The target was a bacterial histidine kinase.

Target sequence: MEKKRILVVDDEVGFTRMVRLNLEQTGVYEVREVNEGKNALTAARAFKPDVILLDVVMPDIDGGDVAASIQQDPILKRVPVIFVTAVVRKREAGSAGMVSGGALFLAKPIGIVELIEAIEAALGKPSSGA

Starting nanobody, numbered sequentially along its chain: EVQLLESGGGEVQPGGSLRLSCAASGFTFSDYIMSWYRQAPGKQREWVSTIFTSGKAYYAESVKGRFTISRDNAKNTLYLQMSSLRAEDTAVYYCAKIDFSPFPSRENARSWGQGTLVTVKP

Modelled complex:
């Protein structure tokens, strides 16, 4: 079986590398890192991810604008987006994250087990036709 | 100290079945993602299957439908039920405990057992 493809978009190189190495060690995931948000759409079109992990606050572009661009793309609009960000504190989001505007938000710092649980939940949902 | 001890390997005819076991100690087994890997002579170690703490399982394409990974948390034991075995399944099979780190390096993300040999006769 081909691995599940995860795109991680975050300007923090240490964070994206940490996520990539930990996820890939399960044998289940292939991870592509994007450290400039302006490159996210192009990378997503080339990589064709099954899930996108997306920071909200990046120096070059708002993660919300990246998500909007993904939503407008006729192929990528079906790919679940999970926001992983320091903007929302753990106290506000809870250990399972929070949903706002139909999107899941996970607060940094995030444990890799929590991240995998969110990814697996997103992979278990059928693609939205609505 | 983490210990992983594989067993259950042996010789089998094509089409046969084997059940591999991995006895784990030195850590809280139910908290960790566990995997099977294999290494045929002269080849790189390759991923076979992973089971998450939830019980959700994934398989390499070459074994999907023929192998089943499972875990018994009460016995601290990981299993691989292999059926419809083929000559290309001949390899040393390794149990792996997946370790997560905030500072991962390329050398240290898994703890390995010593392996158990599976030989599928021609």
């Amino acid at each position: 079986m081909e691995k599940k493809r995860i795109l991680v978009v975050d300007d923090e190189v240490g964070f994206t590398r940490m996520v990539r190495l930990n996820l890939e060690q399960t044998g289940v995931y292939e991870v592509r890192e994007v450290n400039e948000g302006k490159n996210a759409l192009t990378a997503a079109r080339a990589f064709k991810p099954d899930v996108i992990l997306l920071d909200v606050v990046m120096p070059d572009i708002d993660g919300g604008d990246v998500a909007a661009s993904i939503q407008q793309d006729p192929i990528l609009k079906r790919v679940p987006v999970i926001f992983v960000t320091a903007v929302v504190r753990k106290r506000e989001a809870g250990s399972a994250g929070m949903v706002s505007g139909g999107a899941l938000f996970l607060a940094k710092p995030i444990g890799i087990v929590e991240l995998i649980e969110a990814i697996e939940a997103a992979l278990g949902k059928p693609s939205s036709g609505a | 100290e983490v210990q992983l001890l594989e067993s259950g390997g042996g010789e089998v005819q094509p089409g046969g079945s084997l059940r591999l076991s991995c006895a784990a100690s030195g850590f809280t087994f139910s908290d960790y993602i566990m995997s099977w890997y294999r290494q045929a002579p002269g080849k790189q170690r390759e991923w076979v299957s992973t089971i998450f703490t939830s019980g959700k399982a994934y398989y390499a394409e070459s074994v999907k439908g023929r192998f089943t990974i499972s875990r018994d948390n009460a016995k601290n034991t990981l299993y691989l039920q292999m059926s419809s075995l083929r000559a290309e399944d001949t390899a040393v099979y390794y149990c792996a405990k997946i370790d997560f780190s905030p500072f991962p390096s390329r050398e240290n993300a898994r703890s390995w057992g010593q392996g158990t040999l599976v030989t599928v006769k021609p």

All structures and binding outcomes described here were predicted by computation, and none was measured.

The first mutant carried K56Y in the binder's CDR2 loop, where Lys56 lay against target Glu120 and formed a salt bridge with it. The change was computed to be neutral, and the starting design remained the incumbent, the best design so far. Tyr56 instead touched target Lys125 and Pro126 and hydrogen-bonded to Lys125. These contacts probably made up for the lost salt bridge.

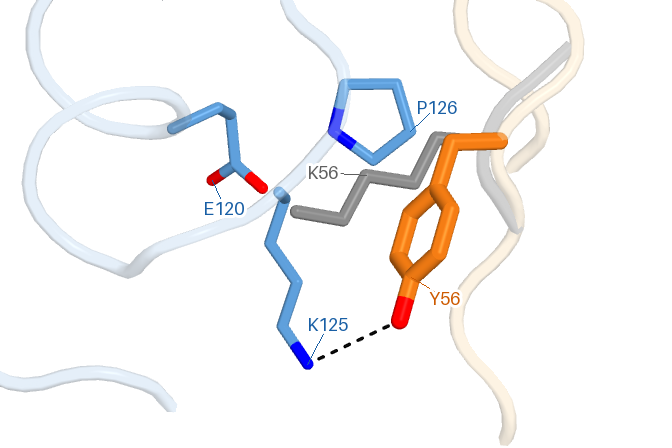
K56Y is shown with target Glu120, Lys125 and Pro126, with the old side chain in gray, the new one in orange and target residues in blue. Here and below, any dashes link polar atoms that lie close in one sampled model; the text counts only contacts that most of the models share.

In CDR3, I98V shortened an isoleucine that rested on target Gln25. This too was computed to make little difference and was not kept. Val98 touched target Gln25 and Thr26, suggesting that a slightly smaller branched, nonpolar side chain could do the same job.

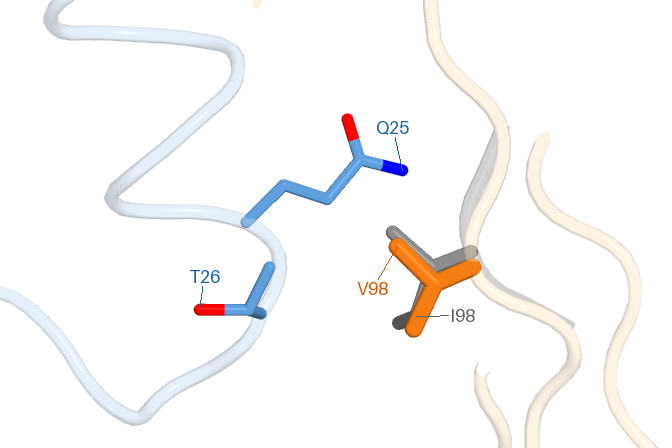
I98V is shown beside target Gln25 and Thr26.

The framework change Y58N replaced a tyrosine that lay against target Lys4, Val28 and Glu120 and hydrogen-bonded to Glu120. It was computed to be strongly unfavorable. The mutant could not be placed reliably on the target, so its contacts were unknown. Asparagine can form hydrogen bonds, but it probably lacked the reach and broad surface of the tyrosine ring.

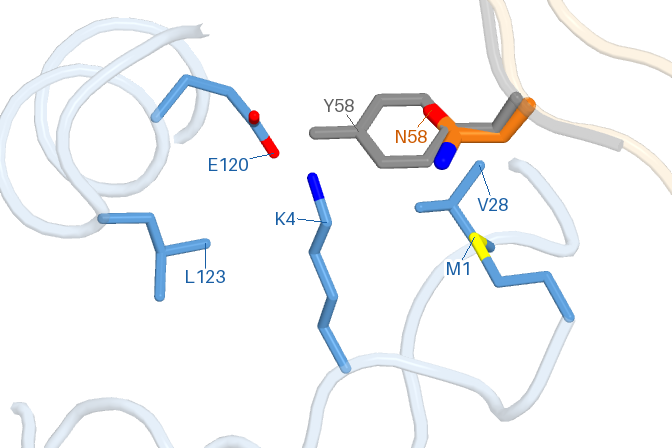
Y58N is shown with target Met1, Lys4, Val28, Glu120 and Leu123.

P104V altered a CDR3 proline that sat against Met18 and Leu21 on a target helix. The computed effect was again very unfavorable, and no dependable binding arrangement emerged. Since valine is also nonpolar, the proline may have mattered for its ring shape or for the way it restrained the loop's backbone.

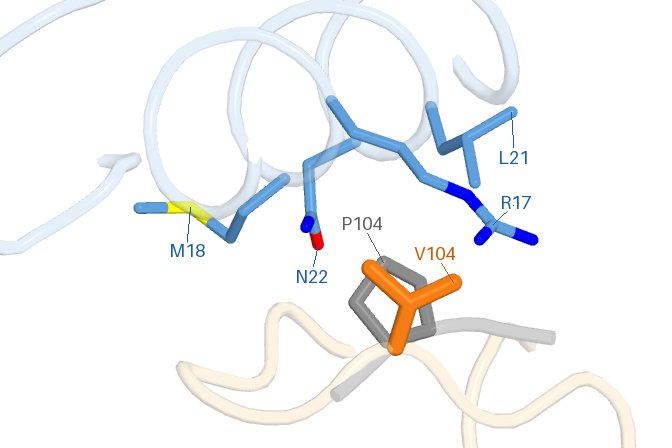
P104V is shown with target Arg17, Met18, Leu21 and Asn22.

With Y58E, an acidic side chain took the place of the binder tyrosine that contacted target Lys4, Val28 and Glu120. This change was computed to be highly unfavorable, and the position of the bound nanobody was uncertain. Any attraction to target Lys4 was presumably outweighed by loss of the ring, perhaps together with repulsion from target Glu120.

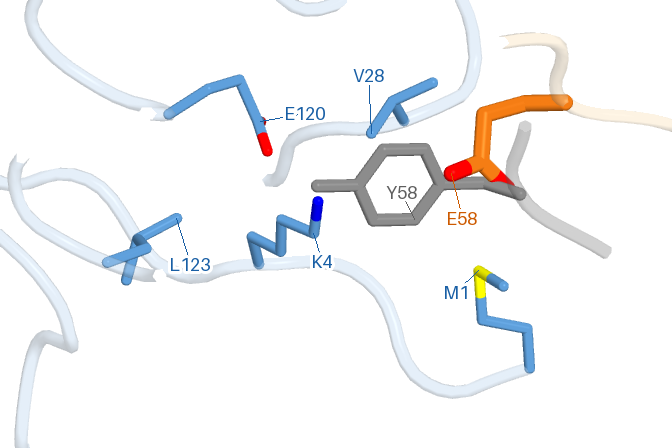
Y58E is shown among target Met1, Lys4, Val28, Glu120 and Leu123.

Y58Q put glutamine at the same site, replacing the ring over target Val28 and the hydroxyl bonded to target Glu120. Relative to the incumbent, it was computed to be strongly unfavorable, with no trustworthy model of the complex. Glutamine is uncharged and longer than asparagine, so the simplest explanation for all three results was the missing aromatic ring.

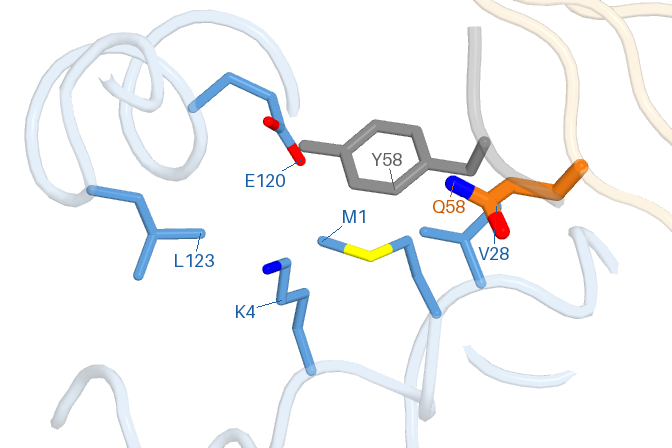
Y58Q is shown with target Met1, Lys4, Val28, Glu120 and Leu123.

In CDR1, I33E replaced an isoleucine that only grazed target Ile116. The result was computed to be unfavorable by a wide margin, and the mutant had no well-defined placement. So light a contact did not explain so large a loss. A charge may have been poorly tolerated beside a nonpolar surface, or Ile33 may have supported the neighboring binder loops.

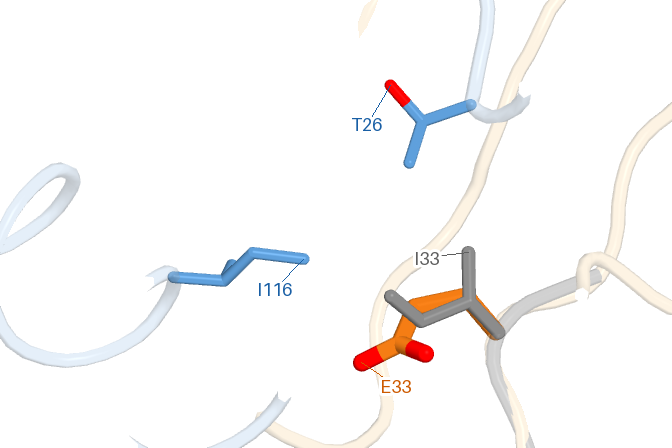
I33E is shown near target Thr26 and Ile116, with the mutant overlaid on the incumbent's pose.

I98D exchanged the binder isoleucine next to target Gln25 for aspartate. Unlike valine, aspartate was computed to be very unfavorable here, and no reliable complex was obtained. The position apparently tolerated a small loss of bulk but needed nonpolar character, plausibly because a carboxylate is costly to withdraw from water.

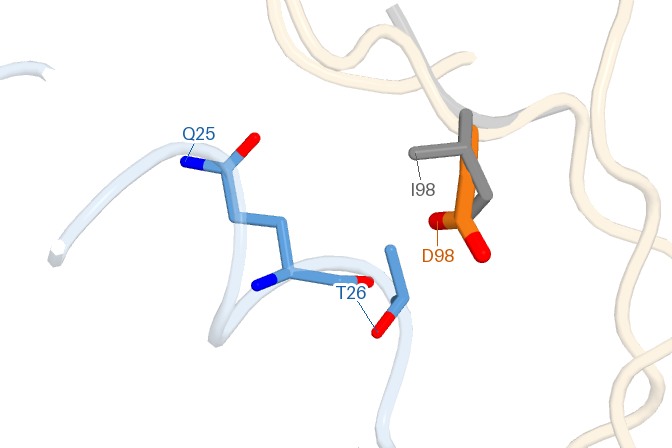
I98D is shown near target Gln25 and Thr26, with the mutant overlaid on the incumbent's pose.

The CDR3 change F100K replaced a phenylalanine nestled among target Asn22, Thr26, Ile112, Val113 and Ile116. It was computed to be strongly unfavorable, leaving the starting design as the incumbent. The binding arrangement became uncertain. A flexible, charged lysine was probably a poor substitute for a flat ring in this largely nonpolar site between target helices.

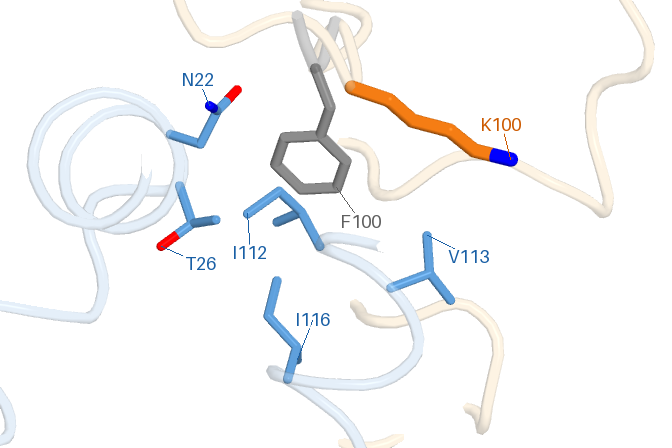
F100K is shown with target Asn22, Thr26, Ile112, Val113 and Ile116, with the mutant overlaid on the incumbent's pose.

Further along CDR3, S105H enlarged a serine that had no consistent contact with the target. The computed effect was neutral, and serine was retained. His105 made no lasting contact either, so the larger side chain apparently had little to gain or disturb.

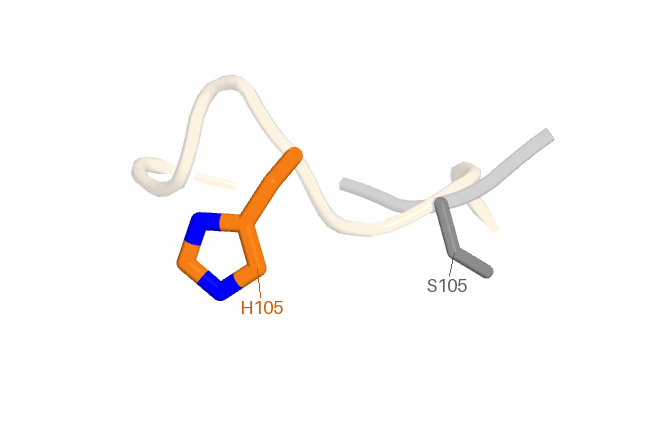
S105H is shown with the incumbent overlaid on the mutant's pose and no target residue near enough to draw.

In CDR2, T53I replaced a threonine that likewise made no persistent target contact. The change was computed to be favorable, and this mutant became the incumbent. Ile53 lay against target Val113, while binder Tyr58 gained a contact with target Met1. Isoleucine keeps threonine's branching but is longer and nonpolar, which probably let it cover more of the target's hydrophobic surface.

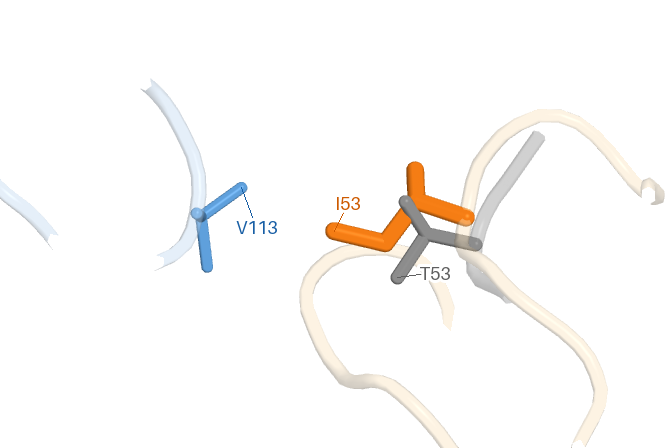
T53I is shown beside target Val113.

On this background, A109L lengthened a CDR3 alanine that only brushed target Gln25. Leucine was computed to be favorable and was carried forward together with T53I. It made only glancing contacts with target Asn22 and Gln25. It may have filled space at the edge of the interface or steadied the loop, but the contacts alone did not account for the gain.

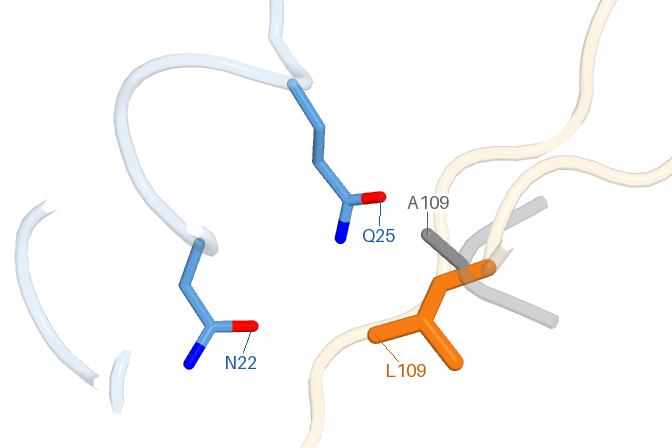
A109L is shown with target Asn22 and Gln25.

L109F then exchanged that leucine, with its light contacts to target Asn22 and Gln25, for phenylalanine. The outcome was computed to be highly unfavorable, so leucine stayed. Phe109 pressed against target Gln25, but binder Phe52 lost its contact with target Thr26. The rigid ring may have been too bulky, making a closer local contact at the expense of the fit elsewhere.

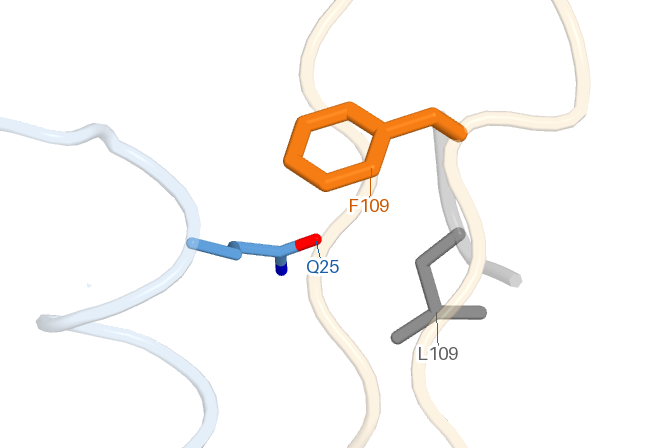
L109F is shown beside target Gln25, with the incumbent overlaid on the mutant's pose.

K56S substituted serine for the CDR2 lysine that formed a salt bridge with target Glu120. It was computed to be unfavorable and was set aside. Ser56 scarcely reached target Lys125 and Pro126, and binder Pro104 lost a contact with target Gly14. Serine seemed to give up the salt bridge without the compensation that tyrosine had supplied on the starting background.

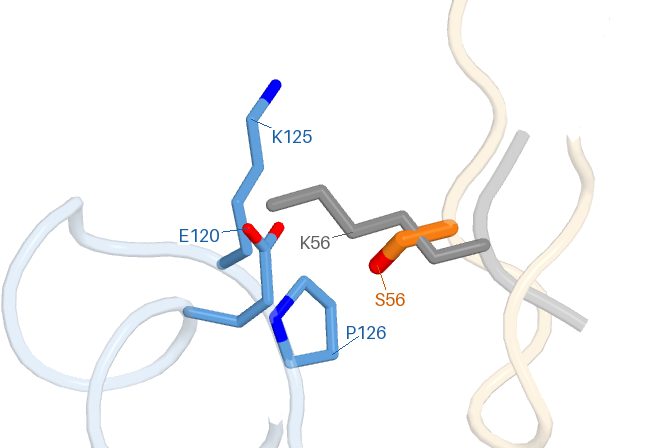
K56S is shown with target Glu120, Lys125 and Pro126.

N108D placed a negative charge at a CDR3 position where asparagine had no regular contact with the target. Computed to be favorable, the change joined T53I and A109L in the incumbent. Asp108 only skimmed target Gln25, which left the improvement largely unexplained. An effect on loop shape or local charge balance was possible.

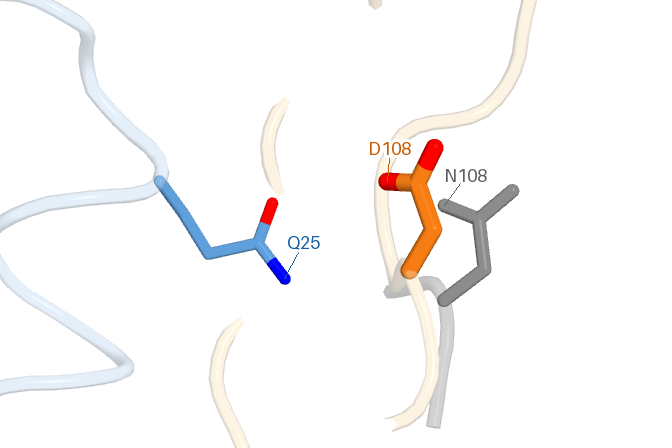
N108D is shown beside target Gln25.

F100I put isoleucine in place of the binder ring seated among target Asn22, Thr26, Ile112, Val113 and Ile116. This was computed to be strongly unfavorable, and the incumbent stood. Of those target residues, Ile100 reached only Ile112, although binder Leu109 settled more closely on target Gln25. Together with F100K, the result suggested that the site needed the size and shape of the ring as well as its nonpolar character.

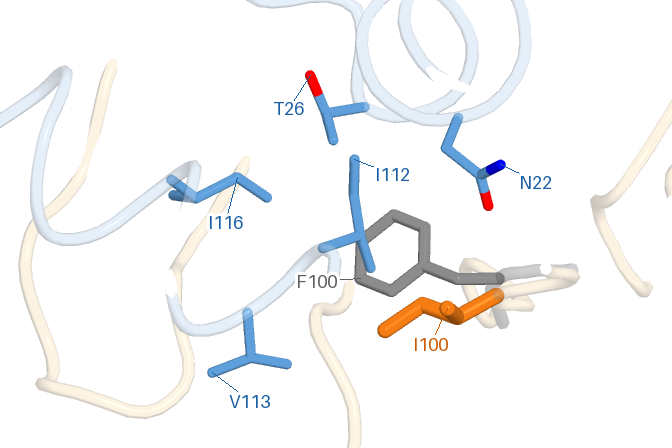
F100I is shown with target Asn22, Thr26, Ile112, Val113 and Ile116.

In CDR3, R106V replaced an arginine that lay near the similarly charged target Arg17. The change was computed to be neutral and was not adopted. Val106 removed the pairing of positive charges and lightly touched target Leu21. The repulsion may have been weak to begin with, as is common for flexible side chains in water.

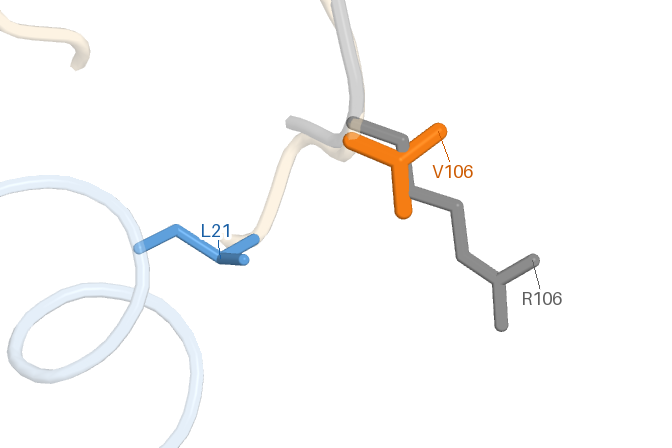
R106V is shown beside target Leu21.

D99S removed the charge from a CDR3 residue in faint contact with target Asn22 and Gln25. Predicted binding was essentially unchanged, and aspartate was kept. Ser99 made the same faint contacts, suggesting that the carboxylate contributed little there.

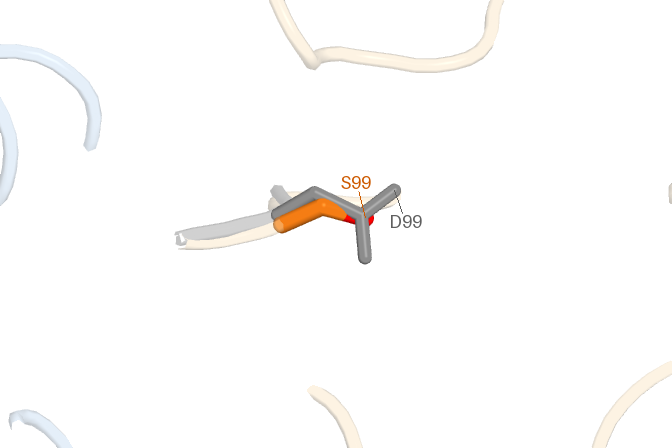
D99S is shown with no target residue near enough to draw.

The best design overall combined T53I, A109L and N108D. Together these changes were computed to be strongly favorable relative to the start, although the modelled interface carried only moderate confidence.

Final nanobody sequence: EVQLLESGGGEVQPGGSLRLSCAASGFTFSDYIMSWYRQAPGKQREWVSTIFISGKAYYAESVKGRFTISRDNAKNTLYLQMSSLRAEDTAVYYCAKIDFSPFPSREDLRSWGQGTLVTVKP

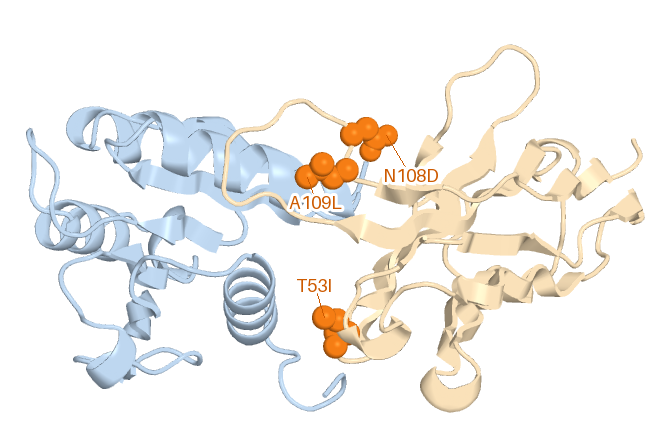
The whole final complex is shown with the target in pale blue, the binder in pale orange and the side chains that differ from the start as orange spheres.

Against this target, the predictions favored a binder built around two aromatic side chains: Phe100, between the target helices bearing Asn22 and Ile116, and Tyr58, lying on target Lys4 and Val28 and hydrogen-bonded to Glu120. They also favored proline at binder position 104, against target Met18, and branched nonpolar residues at binder positions 33 and 98. Binder position 56 was served about equally by a lysine paired with target Glu120 or a tyrosine reaching target Lys125. Binder Trp47, Thr50 and Phe52 covered the target stretch from Thr26 to Tyr29, and the backbones of binder Ser101 and Glu107 hydrogen-bonded to target Asn22 and Gln25, respectively, but these positions were never varied.

Around that core, the predictions preferred isoleucine at binder position 53, leucine at 109 and aspartate at 108, and were indifferent to the changes tried at 99, 105 and 106. They argued against replacing the binder's rings at 58, 100 or 104, placing acidic residues at 33 or 98, shortening Lys56 to serine, or enlarging Leu109 to phenylalanine.